This site on a bacteriocin immunity protein from Companilactobacillus poses a mixed chemical problem: its helices expose aromatic and aliphatic side chains right beside charged and polar ones. An antibody Fv must cover the greasy surface without stranding polar groups away from water. All structures and outcomes here come from computational prediction, and none has been checked by experiment.

Target: MGENLKTETFQIIDAMYNQLHNEKRDQQILNILLKAGAALNKNVPPQIVATKTVNGFSLYILTHSNEIFGSKISQEISELTRISRVAGYQWSSTGLGDLRIQFE

Starting antibody: VH: EVQLVQSGAEVKKPGSSVKVSCKASGYTSNILVVHWVRQAPGQGLEWIGEIVPLFNTINYNQKFKDRATLTVDKSTSTAYMELSSLRSEDTAVYYCARSDDDDDDIIIMAIWGQGTLVTVSS VL: DIQMTQSPSSVSASVGDRVTITCKASQGIYNQLAWYQQKPGKSPKLLIYAVGNLASGVPSRFSDSGSGTDFTLTISSLQPEDFATYFCQQDYTPPFTFGGGTKVEIK

Folding the sequences together gives this model.
Amino acid sequence: MGENLKTETFQIIDAMYNQLHNEKRDQQILNILLKAGAALNKNVPPQIVATKTVNGFSLYILTHSNEIFGSKISQEISELTRISRVAGYQWSSTGLGDLRIQFE
Amino acid sequence: EVQLVQSGAEVKKPGSSVKVSCKASGYTSNILVVHWVRQAPGQGLEWIGEIVPLFNTINYNQKFKDRATLTVDKSTSTAYMELSSLRSEDTAVYYCARSDDDDDDIIIMAIWGQGTLVTVSS
Amino acid sequence: DIQMTQSPSSVSASVGDRVTITCKASQGIYNQLAWYQQKPGKSPKLLIYAVGNLASGVPSRFSDSGSGTDFTLTISSLQPEDFATYFCQQDYTPPFTFGGGTKVEIK
């Protein structure tokens, strides 16, 4: 069975968007997922999309102390963290370097 | 450069429906969000709703939920807003607006159509 | 729904004047506020988003400030082409509501 990382990543982003949209969460968190979906549609590597999405959620949590995500969102963030580290992406090929460092 | 071109002005009777079109020119892929906003004569701007084709979701202002229908035809890069059971207070200029596809940080109403005047009179 | 209260409703000023427009949200919206310019017979044009971010092609005489509930738009030196109505809009949570507008008239 071949792995389609782009499809897997999009399915996670879509599930997160629909859940948070139905919970009527603020537009800033929904915009992170909109940007992620658009990037996948433009063929940005799924590892980069996953990294930026996890980093965006982390920053949102730090700046919105009253926002609590449920266990399903936490699980999906964990899956995106796994995807961000899947082999087959060279960190220097985009000129971005290690994206995890850019947020620290 | 992306432009939004809307359908022409319409005169409607109370109780009828109107369907306004909004066509993107230039860049036709990656429609993120299309918003619909109206402006009644002498009044401010009122958000009707948004459609997000990528995630197949629509979000309506509760005021319009039972009368407004938002759709997108991806093959023609055209968004539509239909408003039913028209009343005289629905007389307004109707705008489409969308995110800027070239700036990932601008997801709000960056690009606006020229507006469509809908007049509802008996 | 978040109500956006804009003041003043109108202002008359001379070219070169500093003009300040205020916008107050009925609840905290962080920095998720946009400003639009609308000239007669035209659609709105985005000026500033997310406090401090000028849209492409917007002159540097336009700036804004604020967070939470209280926001201001400033035109540092009014020009003849700045005759227009200005609207604020919260983009924090749907429905995305607008202020009532401020008409700026050049003497």

Numbering is sequential along each chain and follows no antibody scheme. Antibody residues are marked heavy or light, and all others belong to the target. The parent sequence is the best design so far.

## Step 1: light 96

What does light Phe96 to Tyr do in CDR-L3? The ranking holds about level. Packing against target Gln27 gives way to a hydrogen bond with it, apparently an even trade, and the mutation is not kept.

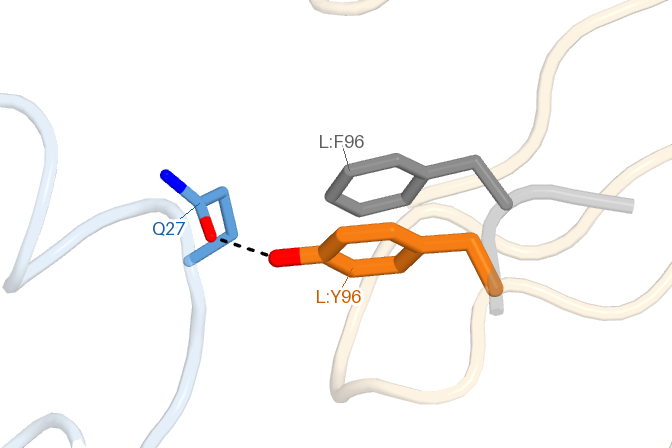
Light Phe96 to Tyr beside target Gln27, with the old side chain gray, the new one orange and the target's residues blue. Here and below, any dashes link polar atoms that lie close in one sampled model; some don't hold up in repeat predictions, and the text doesn't count them.

## Step 2: heavy 30, 54 and 55

How do heavy Asn30 to Gln in CDR-H1 and heavy Leu54 to Tyr and Phe55 to Arg in CDR-H2 fare? They rank far lower, and the antibody cannot be placed reliably. In the parent sequence, heavy Phe55 nestles among target Phe10, Ile13, Asp14, Tyr17, Leu33 and Leu34. A charge probably suits that largely hydrophobic patch poorly, though any of the three mutations could contribute.

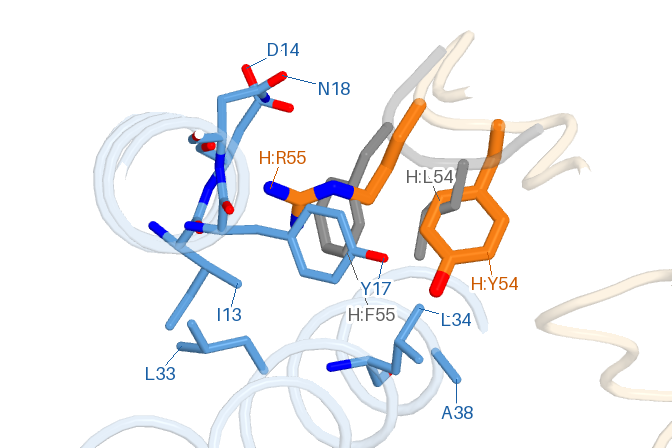
Heavy Phe55 to Arg and Leu54 to Tyr, overlaid on the earlier pose near target Tyr17 and Leu34.

## Step 3: heavy 105

What follows from heavy Asp105 to Trp in CDR-H3? The modelled interface deteriorates sharply, leaving no dependable pose. The aspartate only grazes target Lys35, so contacts do not explain this; lost charge or altered loop shape might.

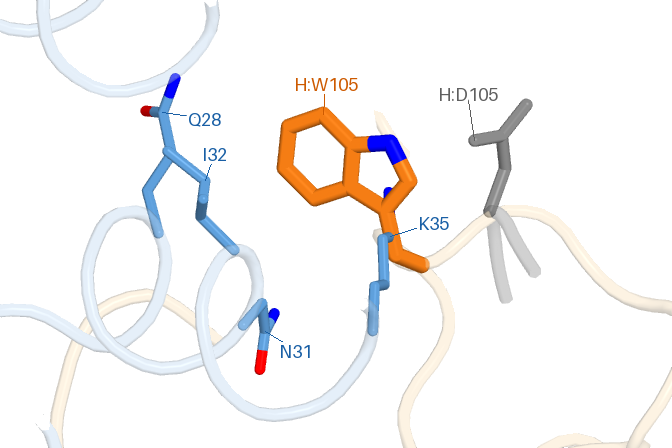
Heavy Asp105 to Trp, overlaid on the earlier pose near target Asn31 and Lys35.

## Step 4: heavy 54 and 101, light 30

What about heavy Leu54 to Ile, heavy Asp101 to Leu and light Tyr30 to Ser? Little changes, and the parent sequence stays. The isoleucine still rests on target Phe10 and Gly37, as a similar aliphatic group might. Heavy 101 trades a backbone hydrogen bond to Lys42 for packing on Lys35, while light 30, in CDR-L1, loses His64.

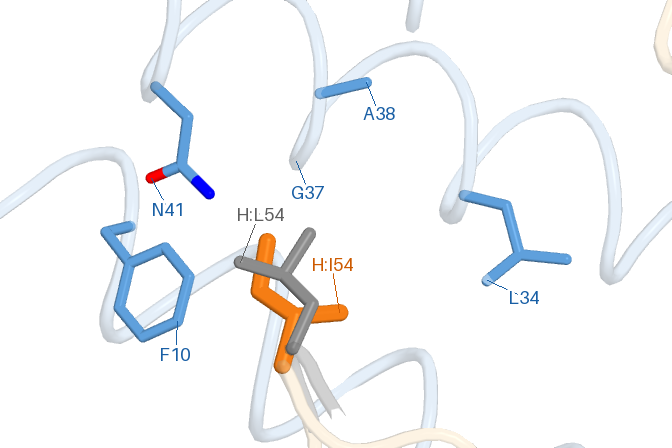
Heavy Leu54 to Ile beside target Phe10 and Gly37.

## Step 5: heavy 55

How does heavy Phe55 to Trp compare? It ranks far lower, with no trustworthy placement. Both rings are aromatic, which suggests that the patch around target Ile13 and Tyr17 selects for size and shape too.

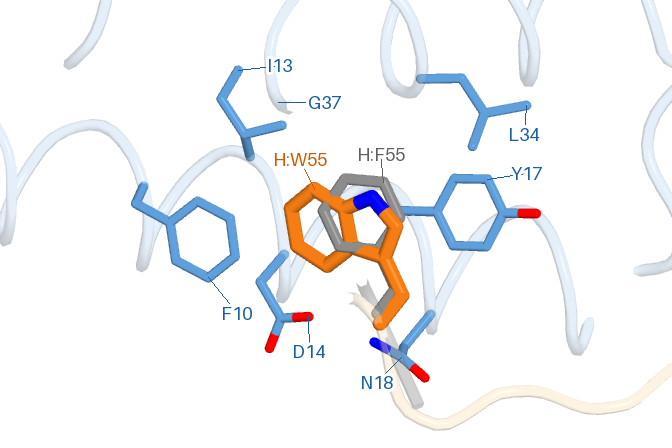
Heavy Phe55 to Trp, overlaid on the earlier pose among target Phe10, Ile13 and Tyr17.

## Step 6: heavy 50, 52 and 55

What happens with heavy Glu50 to Asp, Val52 to Thr and Phe55 to Leu in CDR-H2? The modelled interface deteriorates greatly, and its geometry becomes uncertain. The first two positions originally just brush the target, so the lost ring is a plausible cause, but it is not isolated.

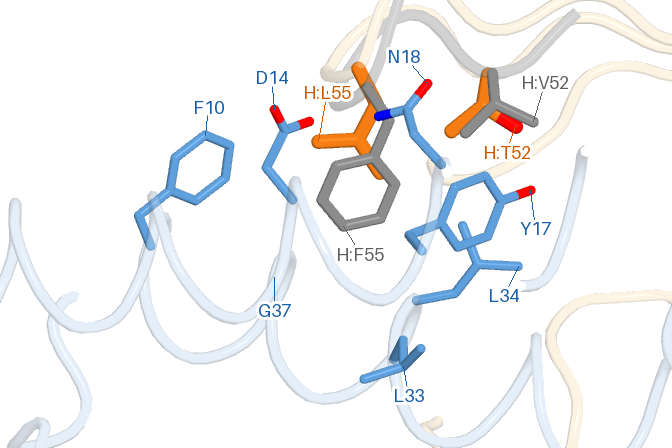
Heavy Phe55 to Leu and Val52 to Thr, overlaid on the earlier pose near target Tyr17 and Leu34.

## Step 7: heavy 107

Where does heavy Ile107 to Glu, in CDR-H3, rank? Lower than the parent sequence. The isoleucine lies against target Asn31 and Lys35, whereas the glutamate hydrogen-bonds to Gln27. That bond seemingly fails to repay the lost nonpolar packing.

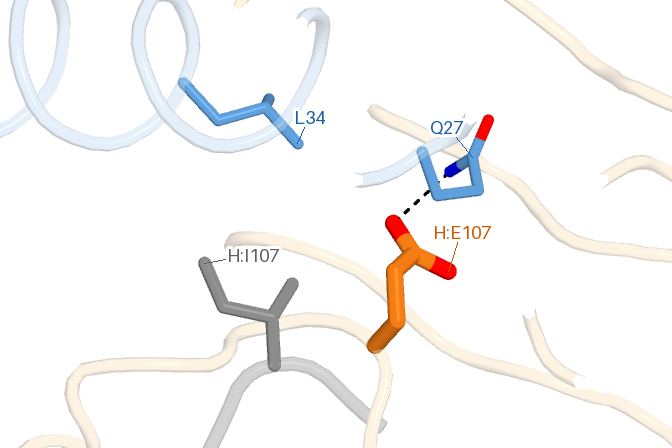
Heavy Ile107 to Glu near target Gln27 and Leu34, with the old binder overlaid on the new pose.

## Step 8: heavy 55 and 105, light 92

What comes of heavy Phe55 to Leu, heavy Asp105 to Asn and light Tyr92 to Gly? The variant ranks far lower and has no reliable pose. It removes the ring in the hydrophobic patch, a CDR-H3 charge and a CDR-L3 side chain lying on target Asp26, so the blame cannot be apportioned.

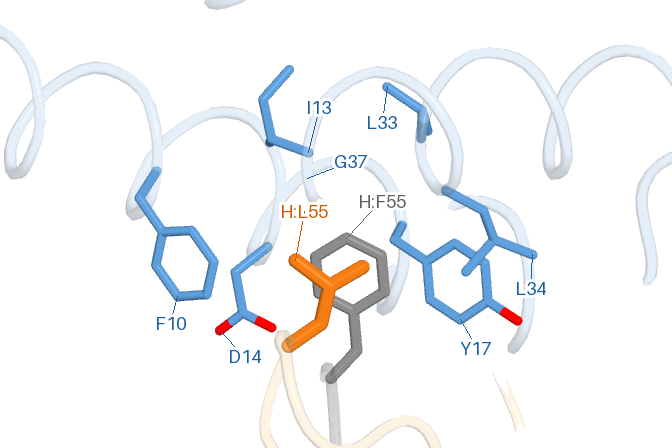
Heavy Phe55 to Leu among target Phe10, Tyr17 and Leu34.

## Step 9: heavy 57

What is the effect of heavy Thr57 to Ala in CDR-H2? The modelled interface improves greatly, and this becomes the parent sequence. The alanine keeps contact with target Tyr17 and adds His21, which also gains a hydrogen bond from heavy Glu50 and packing from heavy Asn59. Heavy Asp101 exchanges its bond to Lys42 for a salt bridge with Lys35. A smaller side chain probably lets the loop settle closer.

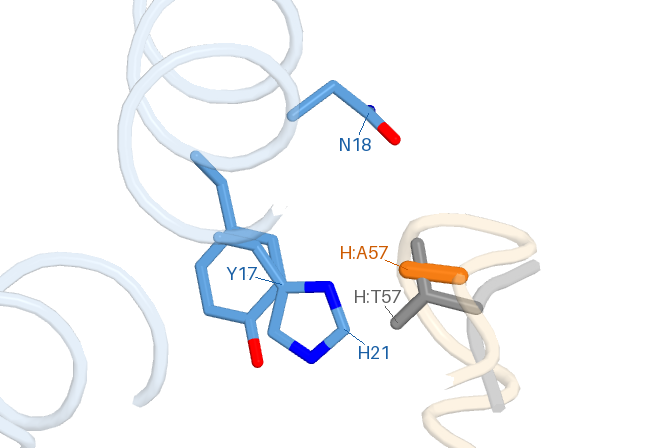
Heavy Thr57 to Ala beside target Tyr17, Asn18 and His21.

## Step 10: light 92

How does light Tyr92 to Lys fare? It ranks about the same and is set aside. Either residue lies against target Asp26 and makes a backbone-to-backbone hydrogen bond with Gln27, which needs no particular side chain.

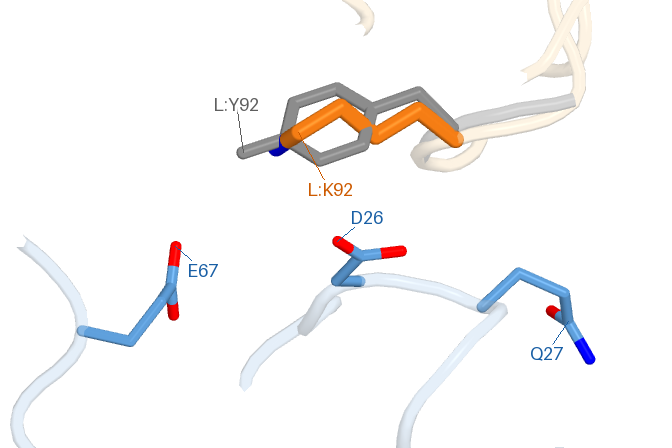
Light Tyr92 to Lys beside target Asp26 and Gln27.

## Step 11: heavy 104, light 30 and 96

What do heavy Asp104 to Met, light Tyr30 to His and light Phe96 to Gln do together? The modelled interface deteriorates markedly. The methionine reaches target Lys35, but heavy Asp101 loses its salt bridge there, and the two light positions now only skim His64 and Gln27. These losses may outweigh the gain.

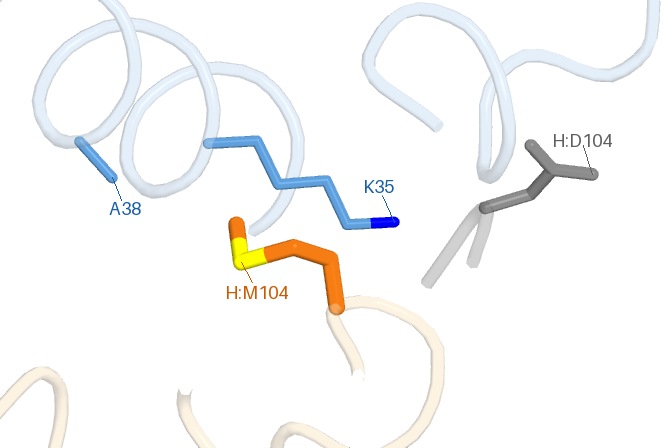
Heavy Asp104 to Met near target Lys35 and Ala38, with the old binder overlaid on the new pose.

## Step 12: heavy 52, 57 and 104

What about heavy Val52 to Tyr, Ala57 to His and Asp104 to Trp? They rank far lower, without a credible pose. All three add bulk, and the first two replace small groups against target Tyr17, so crowding is a reasonable guess.

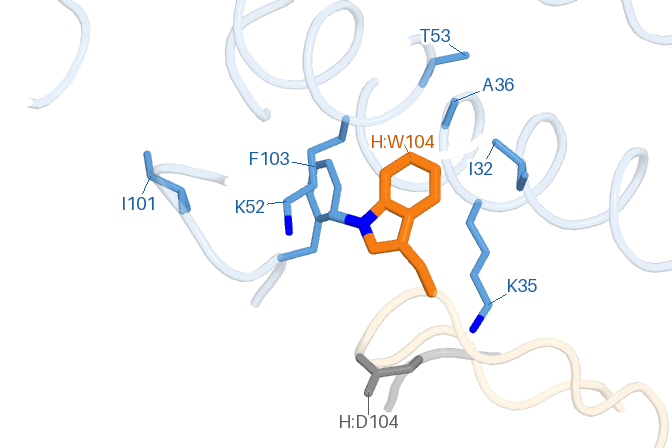
Heavy Asp104 to Trp near target Lys35, Ile101 and Phe103.

## Step 13: light 32

What does light Gln32 to Asn do in CDR-L1? The modelled interface deteriorates. The shorter amide keeps the hydrogen bond to target Asp26 and adds one to Gln28, but heavy Ala57 leaves Tyr17 and His21, and the Lys35 salt bridge breaks. The local gain may pull the heavy chain out of position.

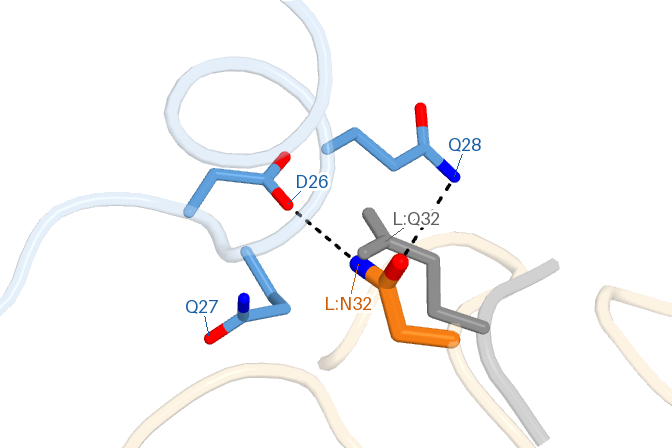
Light Gln32 to Asn beside target Asp26, Gln27 and Gln28.

## Step 14: heavy 31, light 92 and 94

How do heavy Ile31 to Asp, light Tyr92 to Lys and light Pro94 to Ser compare? They rank higher, and all three enter the parent sequence. Heavy 31 in CDR-H1, previously without a steady partner, now touches target Ala38 and hydrogen-bonds to Asn41. Light Lys92 forms a salt bridge with Asp26, while light 94 loosens from Lys24 and heavy Ala57 loses His21. The lysine alone is neutral in step 10, so the gain probably involves the other mutations or the combination.

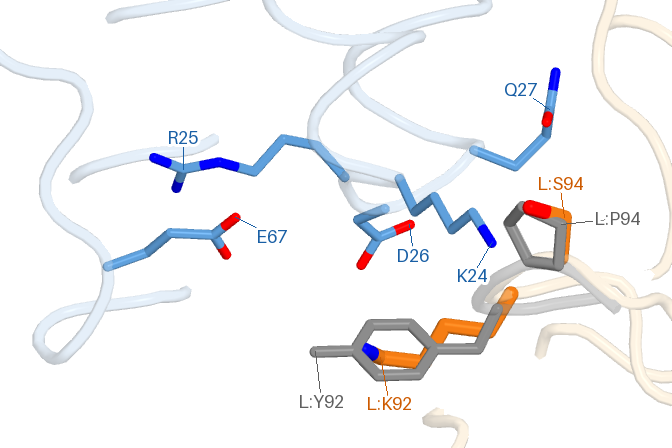
Light Tyr92 to Lys and Pro94 to Ser near target Lys24, Asp26 and Gln27.

## Step 15: heavy 58 and 105, light 94

What follows from heavy Ile58 to Leu, heavy Asp105 to Leu and light Ser94 to Tyr? The variant ranks far lower. The tyrosine packs broadly and hydrogen-bonds to target His21 and Gln27, yet CDR-H3 loses its Lys35 salt bridge and its packing on Asn31. Replacing heavy Asp105 is a suspect, given step 3, but is not isolated here.

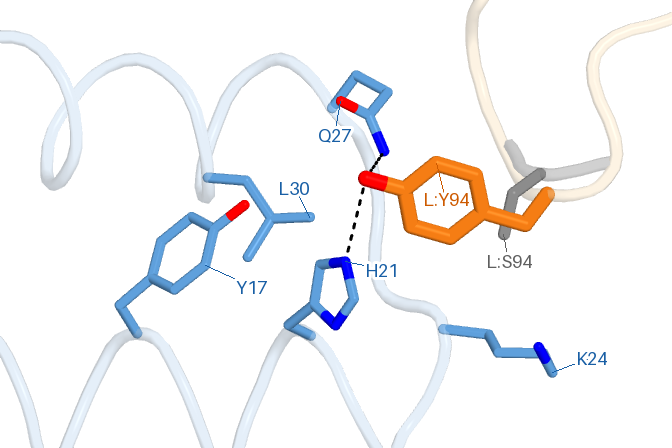
Light Ser94 to Tyr among target His21, Lys24, Gln27 and Leu30.

## Step 16: light 92

Where does light Lys92 to Arg rank? About level, so the lysine stays. Arginine keeps the salt bridge with target Asp26 and the backbone bond to Gln27, suggesting that either cation serves.

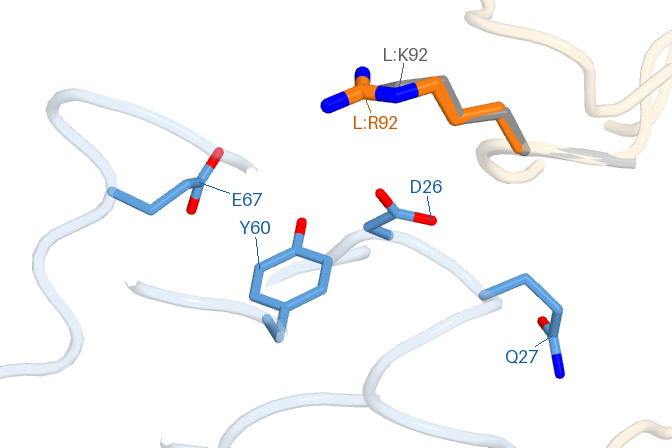
Light Lys92 to Arg beside target Asp26 and Gln27.

## Step 17: heavy 54 and 57, light 32

What happens with heavy Leu54 to Tyr, heavy Ala57 to Ser and light Gln32 to Arg? The modelled interface deteriorates severely. The serine stays on target Tyr17, but the tyrosine shifts from Phe10 toward Leu34 and Ala38, and the arginine lacks the hydrogen bond to Asp26. Heavy Glu50 also loses His21, hinting that CDR-H2 is displaced.

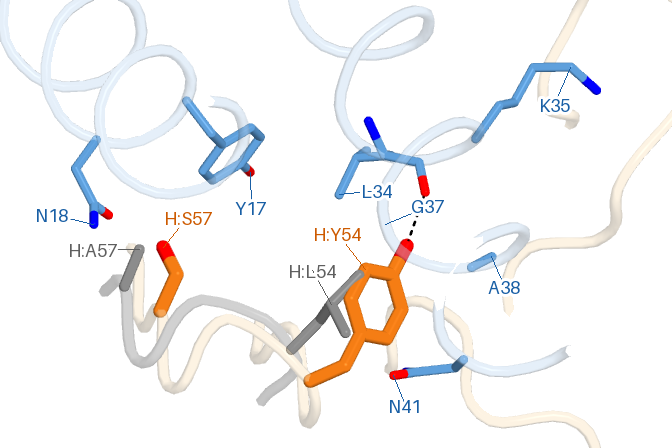
Heavy Leu54 to Tyr and Ala57 to Ser near target Tyr17, Leu34 and Ala38.

## Step 18: heavy 54

How does heavy Leu54 to Lys fare? It ranks far lower, and no convincing pose emerges. Target Phe10 and Gly37, which the leucine covers, offer no countercharge, so burying a lysine there is probably costly.

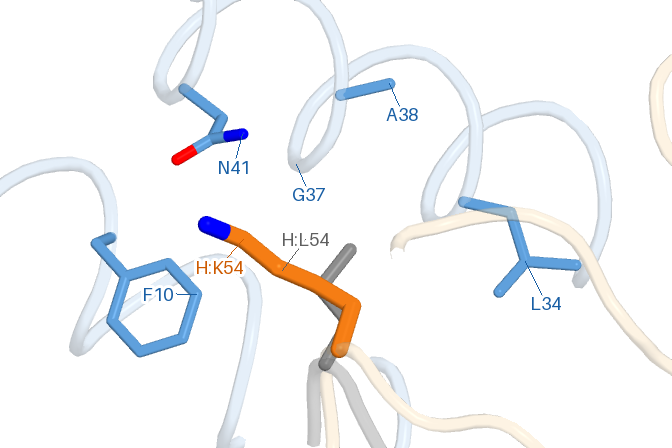
Heavy Leu54 to Lys near target Phe10 and Gly37.

## What does this target want?

The best design carries heavy Thr57 to Ala, heavy Ile31 to Asp, light Tyr92 to Lys and light Pro94 to Ser. It ranks far higher than the start, with a confidently predicted interface.

Best design: VH: EVQLVQSGAEVKKPGSSVKVSCKASGYTSNDLVVHWVRQAPGQGLEWIGEIVPLFNAINYNQKFKDRATLTVDKSTSTAYMELSSLRSEDTAVYYCARSDDDDDDIIIMAIWGQGTLVTVSS VL: DIQMTQSPSSVSASVGDRVTITCKASQGIYNQLAWYQQKPGKSPKLLIYAVGNLASGVPSRFSDSGSGTDFTLTISSLQPEDFATYFCQQDKTSPFTFGGGTKVEIK

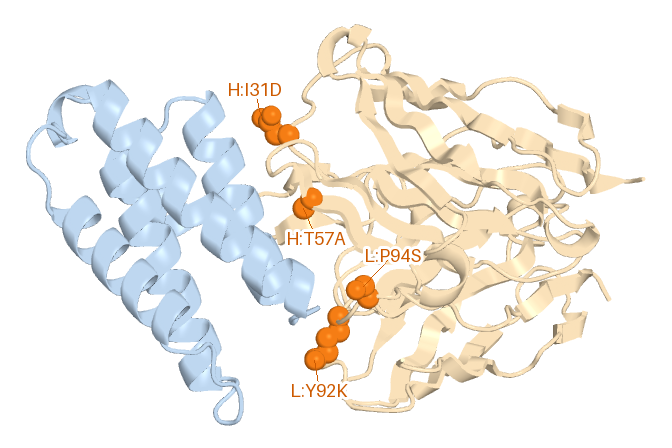
The whole final complex, with the target pale blue, the binder pale orange and side chains that differ from the start as orange spheres.

The predictions favor a closely fitted hydrophobic CDR-H2: phenylalanine at heavy 55, an aliphatic group at heavy 54 over target Phe10 and Gly37, and a small alanine at heavy 57 against Tyr17. Around this core they favor polar partners, with heavy Glu50 at His21, heavy Asp101 at Lys35 and light Gln32 at Asp26. Heavy Asp31 at Asn41 is supported only in combination, and light 92 accepts tyrosine, lysine or arginine while its backbone holds Gln27.

They disfavor a larger ring at heavy 55, lysine at heavy 54, glutamate at heavy 107 and a shorter amide at light 32. They also argue for keeping heavy Asp105, despite its faint contact, and against new hydrogen bonds that come at the cost of the heavy chain's existing fit.